# A nanobody against a Chloroflexota YopX domain protein

The surface this nanobody covers is built from strands bearing aromatic and aliphatic side chains, a short helical stretch, and loops that mix leucines with polar amides. It belongs to a YopX domain-containing protein from Chloroflexota, and the sequence shown may be just one domain of that protein.

Target: MVTQYDEKGKIFTSIITKKPAEVIIYTLLHKITGVVHYRPDNRLIDELNSTNHFLAVTNGKVYDQNNNLLYHSDFITINTSQIIWVIPFDELKQDQVE

Starting nanobody: QVKLQESGGGLVQPGGSLRLSCASSVPISIFAFMGWYRQAPGKQRELVAGIPRSGIAGYADSVKGRFTISRDDAKNTVFLQMNSLTTEDTAVYYCNAFRRKDGELYDYWGQGTQVTVSS

The two are predicted to dock like this:
């Protein structure tokens, strides 16, 4: 992204459109499913590892270790320091050869 | 039916090492994630280490640098090498496997193996 200003103080920027990814997130005690957004030129894991910020998760569902649903919200923030793993569901493959 | 069997627990002095094994009755390649959890007396069971199908392991902060998780798909087995143990590592350790099938989430658990670190 490049930000420039003209002589009138107007801002010219490249628009960055983040891409959605359906994920499962592991913390010490819980599993969270939902949608996260990342920049198209980054791998999802690189985006998460580059910050100490909160991760925004849309349509978030929080499960205990036995898959009981504890909490569901259109929007959840998770402290990235508590995340052990983020696994995109595209890599989980729903219909696997056995 | 998926069955997970832990072994390798026991009594060890502080600073010692143990290696846990988790044998699966089915190919472990069907699981998106396998990991080790532990539960100390009076505490909630917590994730210690995990290894997704990609093979890139993750660890809880309390065990980073001391524990190593690995997998051997040919033997259908996941291992946890535990070094530099302290009394705070005393817990029952549970093997876990996770898969998603037909939109549903499935977890499988072993019965647990006791690890006791005591001087």
């Amino acid at each position: 992204m490049v930000t420039q200003y003209d002589e009138k103080g107007k801002i010219f920027t490249s628009i960055i459109t983040k891409k959605p990814a359906e994920v499962i997130i592991y913390t010490l005690l819980h599993k969270i499913t939902g949608v996260v957004h990342y920049r198209p030129d980054n791998r999802l894991i690189d985006e998460l590892n580059s910050t100490n910020h909160f991760l925004a998760v849309t349509n978030g569902k929080v499960y205990d270790q036995n898959n009981n649903l504890l909490y569901h919200s259109d929007f959840i923030t998770i402290n990235t320091s508590q995340i052990i793993w983020v696994i995109p569901f595209d890599e989980l493959k729903q219909d696997q050869v056995e | 039916q998926v069955k997970l069997q832990e072994s390798g627990g026991g009594l060890v002095q502080p600073g010692g090492s143990l290696r846990l094994s988790c044998a699966s009755s089915v190919p472990i390649s069907i699981f998106a994630f396998m990991g080790w959890y532990r539960q100390a007396p009076g505490k909630q069971r917590e994730l210690v280490a995990g290894i997704p199908r990609s093979g890139i392991a993750g660890y809880a902060d309390s065990v980073k640098g001391r524990f190593t998780i690995s997998r051997d798909d040919a033997k259908n087995t996941v291992f946890l090498q535990m070094n530099s143990l302290t009394t705070e590592d005393t817990a029952v350790y549970y093997c876990n496997a996770f898969r998603r099938k037909d939109g549903e989430l499935y977890d499988y658990w072993g019965q647990g193996t006791q690890v006791t670190v005591s001087s």

All structures here are modeled, so every effect on binding is a prediction and not a measurement. Numbering is sequential along each chain and follows no antibody scheme. Each variant is built on, and compared with, the working design, meaning the best one so far.

## CDR1, CDR2 and the surface around target W85

In the starting nanobody, G50 makes a backbone hydrogen bond to target W85, P52 packs on the same tryptophan, and R53 hydrogen-bonds to the backbone of target E91. How would you characterize the combined effect of G50V, P52I and R53Q?

It is strongly unfavorable in the prediction, and no reliable bound arrangement emerges. Added bulk beside W85 may be responsible, but the three mutations cannot be judged separately.

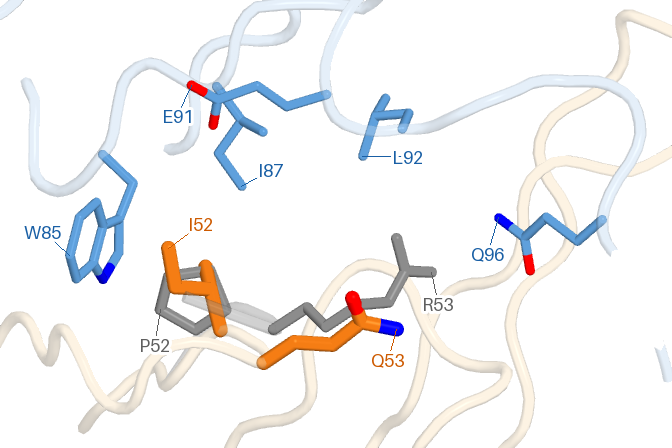
R53Q and P52I overlaid on the earlier pose near target W85, I87 and E91, with old side chains gray, new ones orange and target residues blue. Only one of the repeated predictions is pictured each time, with dashes for its possible hydrogen bonds; the description keeps to bonds found in a majority of the models.

Binder F33 rests on target Y26, W85 and I87, R53 bonds to the target's E91 backbone, and D107 forms a salt bridge with target K31 and a hydrogen bond with N67. Would F33D, R53Y and D107N together strengthen the grip?

No, the predicted grip is far weaker, and the model finds no convincing placement. Putting a charge on a hydrophobic patch and removing a salt bridge could each be costly.

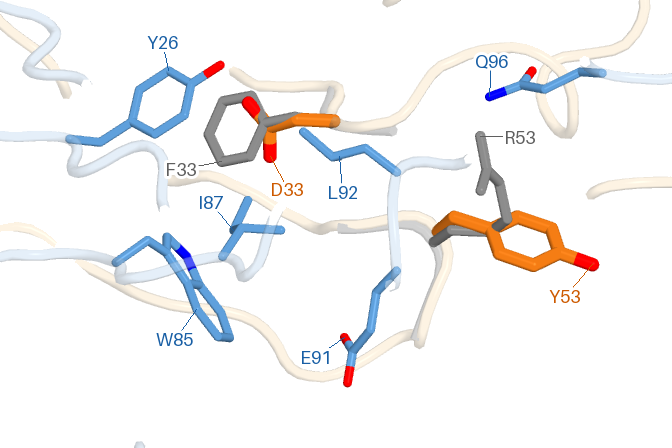
F33D and R53Y overlaid on the earlier pose near target Y26, W85, I87 and E91.

Another variant combines F33V, at that same hydrophobic patch, with I56S and R100Y, whose original residues pack on target W85 and F89 respectively. Suppose someone claims it beats the working design. Do you agree?

Agree: it is predicted to bind better and becomes the working design. V33 keeps the phenylalanine's partners, S56 has no lasting contact, and Y100 packs on target L92 as well as F89. An aromatic ring plausibly suits these nonpolar helix residues, though no single mutation can take the credit.

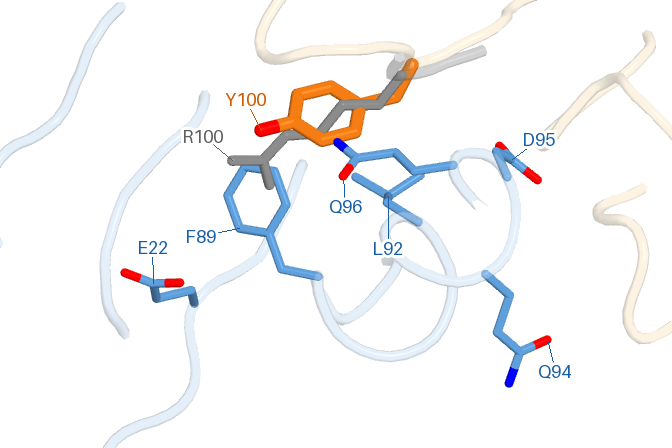
R100Y near target F89, L92 and Q94.

In this new design, binder P52 no longer touches the target steadily. Is P52T better, worse or the same?

Better, by prediction, so it is carried forward. T52 packs on target W85 and I87, and binder R53 gains contact with target Q94. A small branched side chain seems to fill the space well, and losing the proline may let the loop settle.

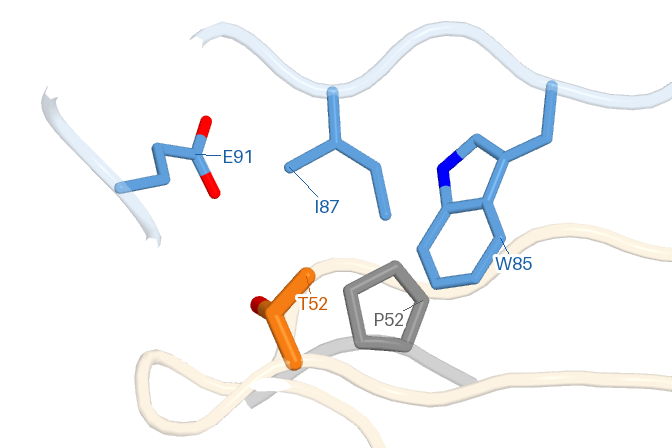
P52T near target W85, I87 and E91.

## CDR3 and the region around target K31

Binder S56 grazes target W85, F98 packs on target I24, and K101 brushes target D95. Would leaving out a variant with S56I, F98D and K101R mean missing a better binder?

No, computed binding declines sharply. D98 does gain a salt bridge to target K31 and a hydrogen bond to Y26, but the I24 packing goes, as does binder D107's bond to target N67. I56 and R101 make only glancing contacts. The new polar bonds may not repay the cost of burying a charge, although the other mutations could contribute.

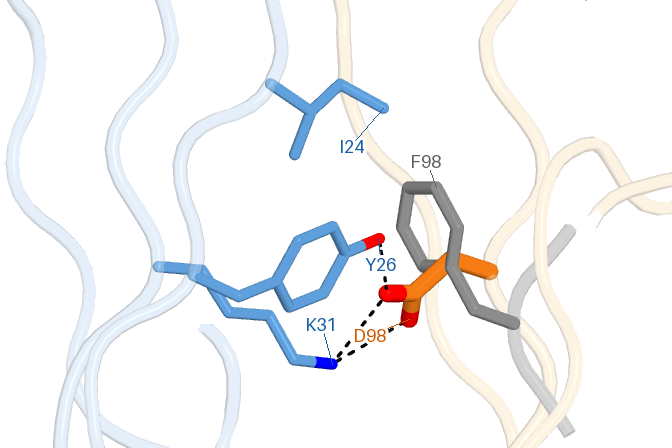
F98D near target I24, Y26 and K31.

Binder D107 pairs with target K31 and hydrogen-bonds to N67. Does D107R outperform the working design?

No, it is predicted to underperform badly, with no trustworthy bound pose. The likely reason is that a positive charge now faces the lysine that the aspartate attracted.

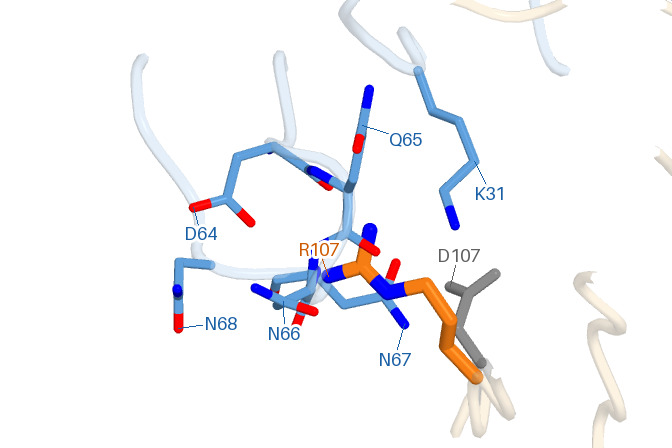
D107R overlaid on the earlier pose near target K31, Q65 and N67.

Binder D102 makes no steady contact with the target. What effect does D102S have?

The predicted effect is neutral, and the working design stands. Serine also stays out of contact, so this position probably contributes little.

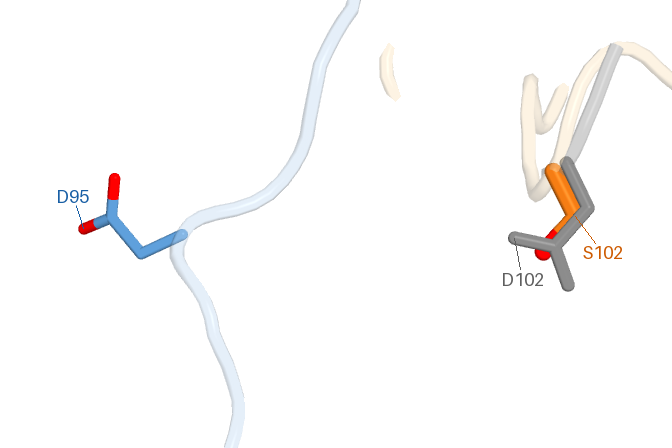
D102S near target D95.

Would F98L, which replaces the binder's ring against target I24, tighten binding?

No, modeled binding stays roughly where it was, and F98 is kept. Leucine only skims target I24, Y26 and K31, and binder L105 loses its packing on target Y63. Staying hydrophobic may be enough here, even with a looser fit.

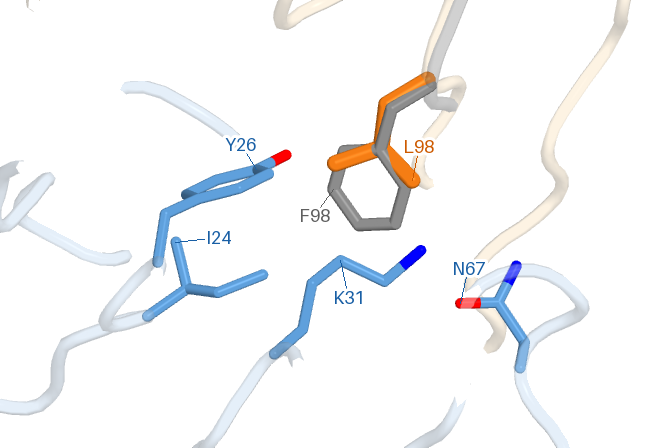
F98L near target I24, Y26 and K31.

## Small residues facing target W85 and L92

Binder S56 makes only slight contact with target W85. The claim is that S56W gives a better binder. Agree or disagree?

Disagree: the two are predicted to be about equal, so serine stays. W56 does pack on W85, but perhaps this edge of the interface is too exposed for the extra contact to matter.

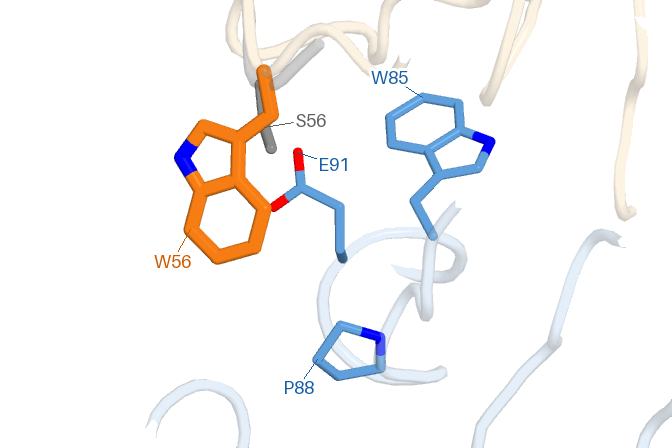
S56W near target W85, P88 and E91.

Binder G50 now lies in light contact with target W85. Is G50Y better, worse or the same?

Much worse in the prediction, and the binder has no dependable placement. Glycine has no side chain, and a tyrosine ring probably cannot fit where it approaches the tryptophan.

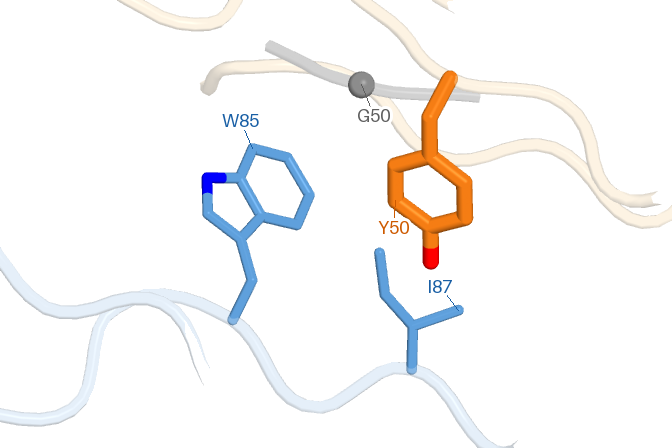
G50Y near target W85 and I87.

Binder A32 packs on target L92. Would passing over A32G mean missing a better binder?

Yes, it is expected to bind better and becomes the working design. G32 only brushes L92, so the contacts do not explain the gain. Glycine's backbone freedom might let CDR1 sit more comfortably.

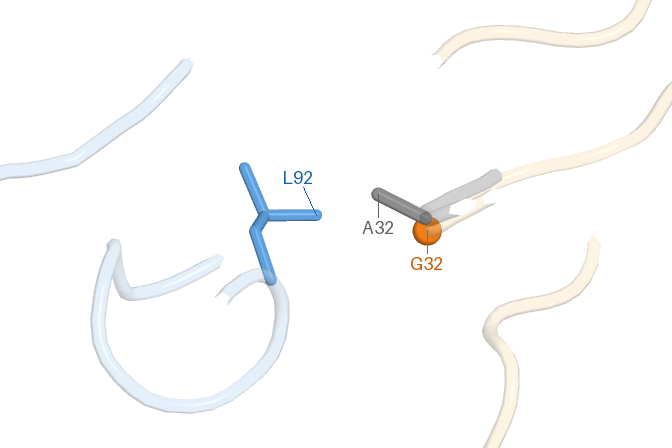
A32G beside target L92.

## The target's helix and polar loops

Binder R53 packs on target Q94, R99 has no steady partner, and D107 bonds with target K31 and N67. Does a variant with R53D, R99K and D107T outperform the working design?

No, they are predicted to perform alike, and none of the three is kept. T107 gives up the salt bridge and packs on target N66 and N67, while K99 grazes Q94. D53 packs on target L92 and K93 and hydrogen-bonds to the backbone of K93 and Q94. Binder T52 and Y100 also gain contacts in that region. These additions may offset the lost salt bridge, or threonine may simply be tolerated.

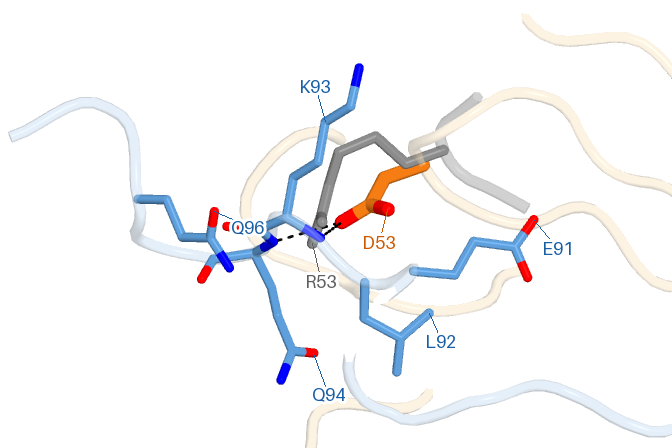
R53D near target L92, K93 and Q94.

How would you describe the effect of D107Q alone, which takes the charge off the binder's partner for target K31 and N67?

Predicted binding suffers greatly. Q107 hydrogen-bonds to K31 and to the backbone of target Q65, but the salt bridge is gone. Binder R45 also loses a hydrogen bond to Q65, and F98 and L105 lose their packing on target I24 and Y63. The longer, neutral side chain seems to unsettle its neighbors.

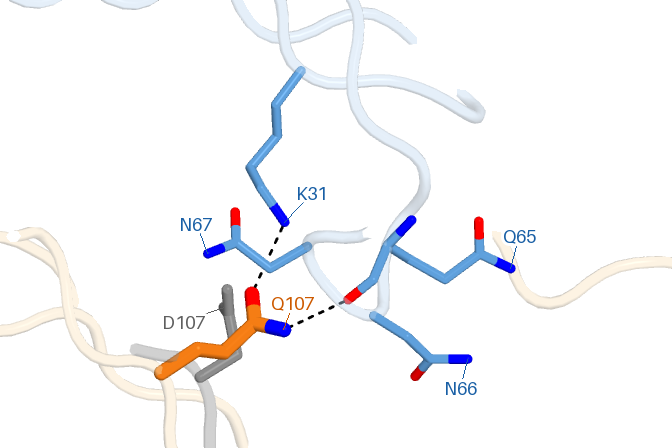
D107Q near target K31, Q65 and N67.

Binder G58 is only just in reach of target W85. Would G58A strengthen the grip?

No, the computed grip is about the same, so glycine remains. The new methyl group packs on W85 while binder R53 loses contact with target Q94, and the two changes may cancel.

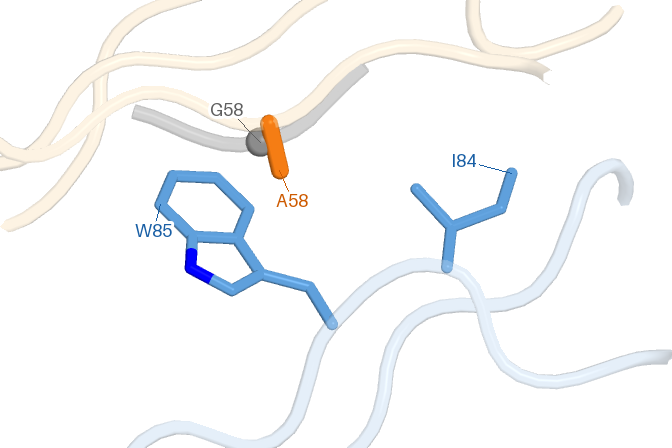
G58A near target I84 and W85.

## Across the target's strands and their borders

Binder G50 skims target W85, R53 lies on target Q94, and F98 packs on target I24 and K31. Would you agree that G50R, R53L and F98D together make a better binder?

Disagree: the variant is predicted to bind far worse and yields no credible pose. Arginine probably crowds position 50 as tyrosine seems to, and F98D has already appeared in a poor variant, but the blame cannot be divided.

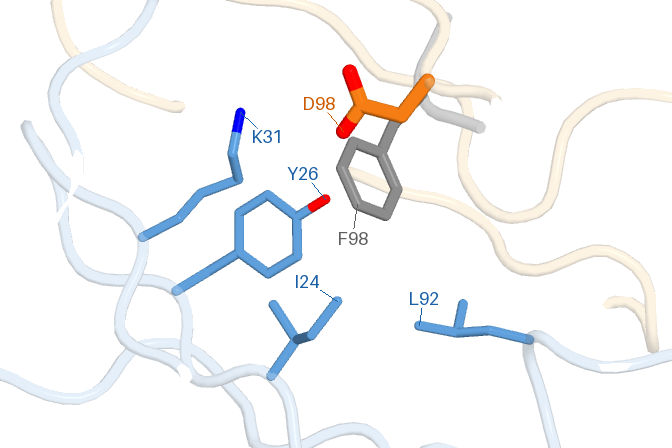
F98D overlaid on the earlier pose near target I24, Y26 and K31.

Binder Y100 packs on target F89. Is Y100L better, worse or the same?

The same, as modeled, and tyrosine is retained. L100 packs on target F89 and L92, while binder R53 loses its contact with target Q94. Nonpolar surface appears to serve here whether or not it is aromatic.

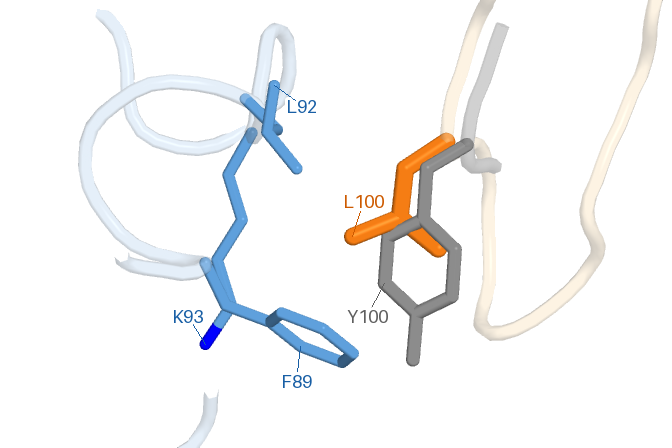
Y100L near target F89, L92 and K93.

G50L puts an aliphatic side chain where the binder's glycine lightly touches target W85. Would skipping it mean missing a better binder?

No, predicted binding falls steeply. L50 packs on target Y26 and W85, but binder V33 and T52 both lose their hold on W85. Leucine seems to wedge the surfaces apart, which fits the poor showing of every variant with a larger residue here.

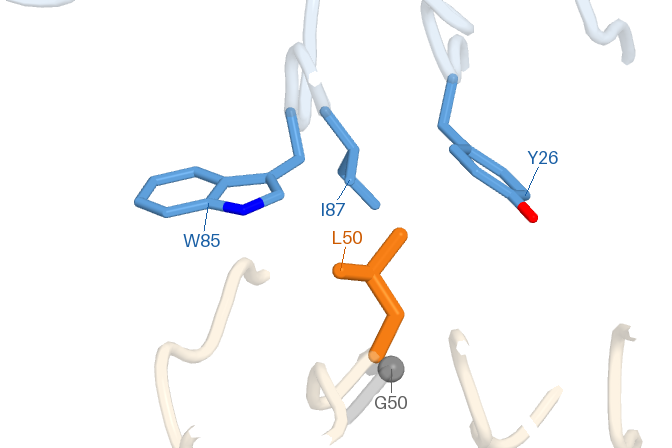
G50L near target Y26, W85 and I87.

Binder R99 has no lasting contact with the target. Does R99I outperform the working design?

No, it falls far short in the prediction. I99 makes no steady contact either, so the effect looks indirect. Binder F98 gains packing on target L92, but L47 loses its packing on target L28, and L105 its backbone bond to target N67. A branched, nonpolar residue may reshape CDR3 in a way that the earlier lysine does not.

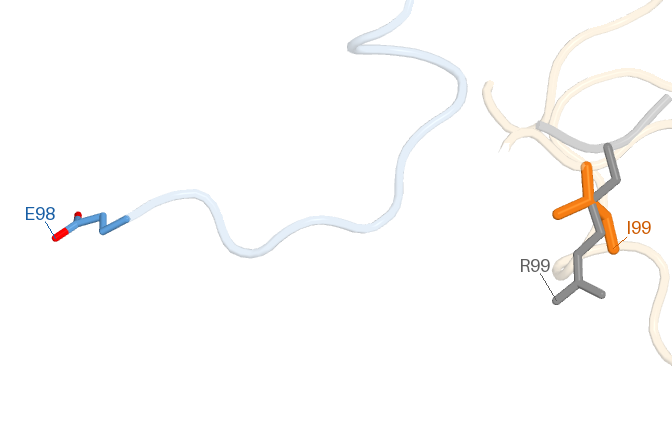
R99I near target E98.

What is the effect of D107L, which replaces the binder's salt bridge to target K31 and hydrogen bond to N67 with a hydrophobic side chain?

It is predicted to be very unfavorable. L107 packs only on target N66, and binder L105 loses both its packing on target Y63 and its backbone bond to N67. Leucine cannot make the aspartate's polar bonds and probably disturbs the neighboring loop.

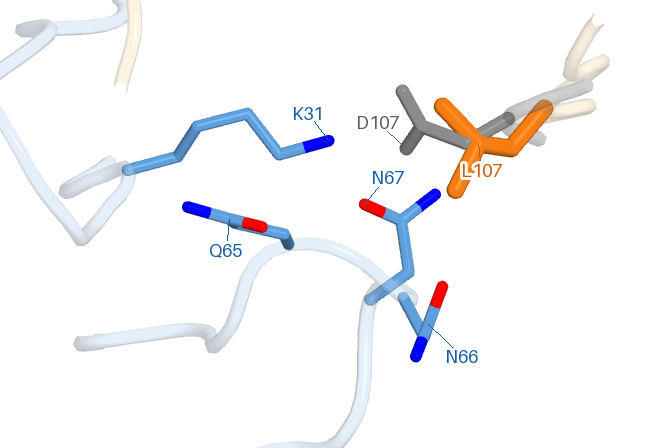
D107L near target K31, N66 and N67.

## The whole interface

The best design overall carries A32G, F33V, P52T, I56S and R100Y. It is predicted to bind far better than the starting nanobody, with moderate confidence in the modeled interface.

Final nanobody: QVKLQESGGGLVQPGGSLRLSCASSVPISIFGVMGWYRQAPGKQRELVAGITRSGSAGYADSVKGRFTISRDDAKNTVFLQMNSLTTEDTAVYYCNAFRYKDGELYDYWGQGTQVTVSS

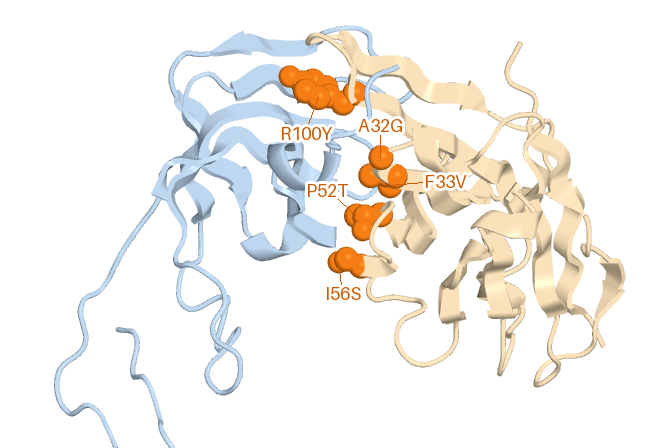
The final complex, with the target pale blue, the binder pale orange and side chains that differ from the start as orange spheres.

The predictions favor compact binder residues around target W85 and I87: valine at 33, threonine at 52 and, above all, glycine at 50. They also favor glycine at 32, and nonpolar side chains at 98 and 100 against target I24 and F89. Extra packing from 56 or 58 brings no predicted gain.

On the polar side, they favor aspartate at binder 107, facing target K31 and N67, with L105 beside it on target Y63 and N67. Threonine at 107 holds level only in a variant with other mutations. The binder's framework also carries the modeled interface, although it is never varied: L47 lies on target Y26, L28 and I84, and Y37, R45 and W109 surround target Q65.

The predictions argue against bulk at 50, against arginine, glutamine or leucine at 107, and against isoleucine at 99, where arginine is kept. Aspartate at 33 or 98 also looks risky, though it appears only alongside other mutations.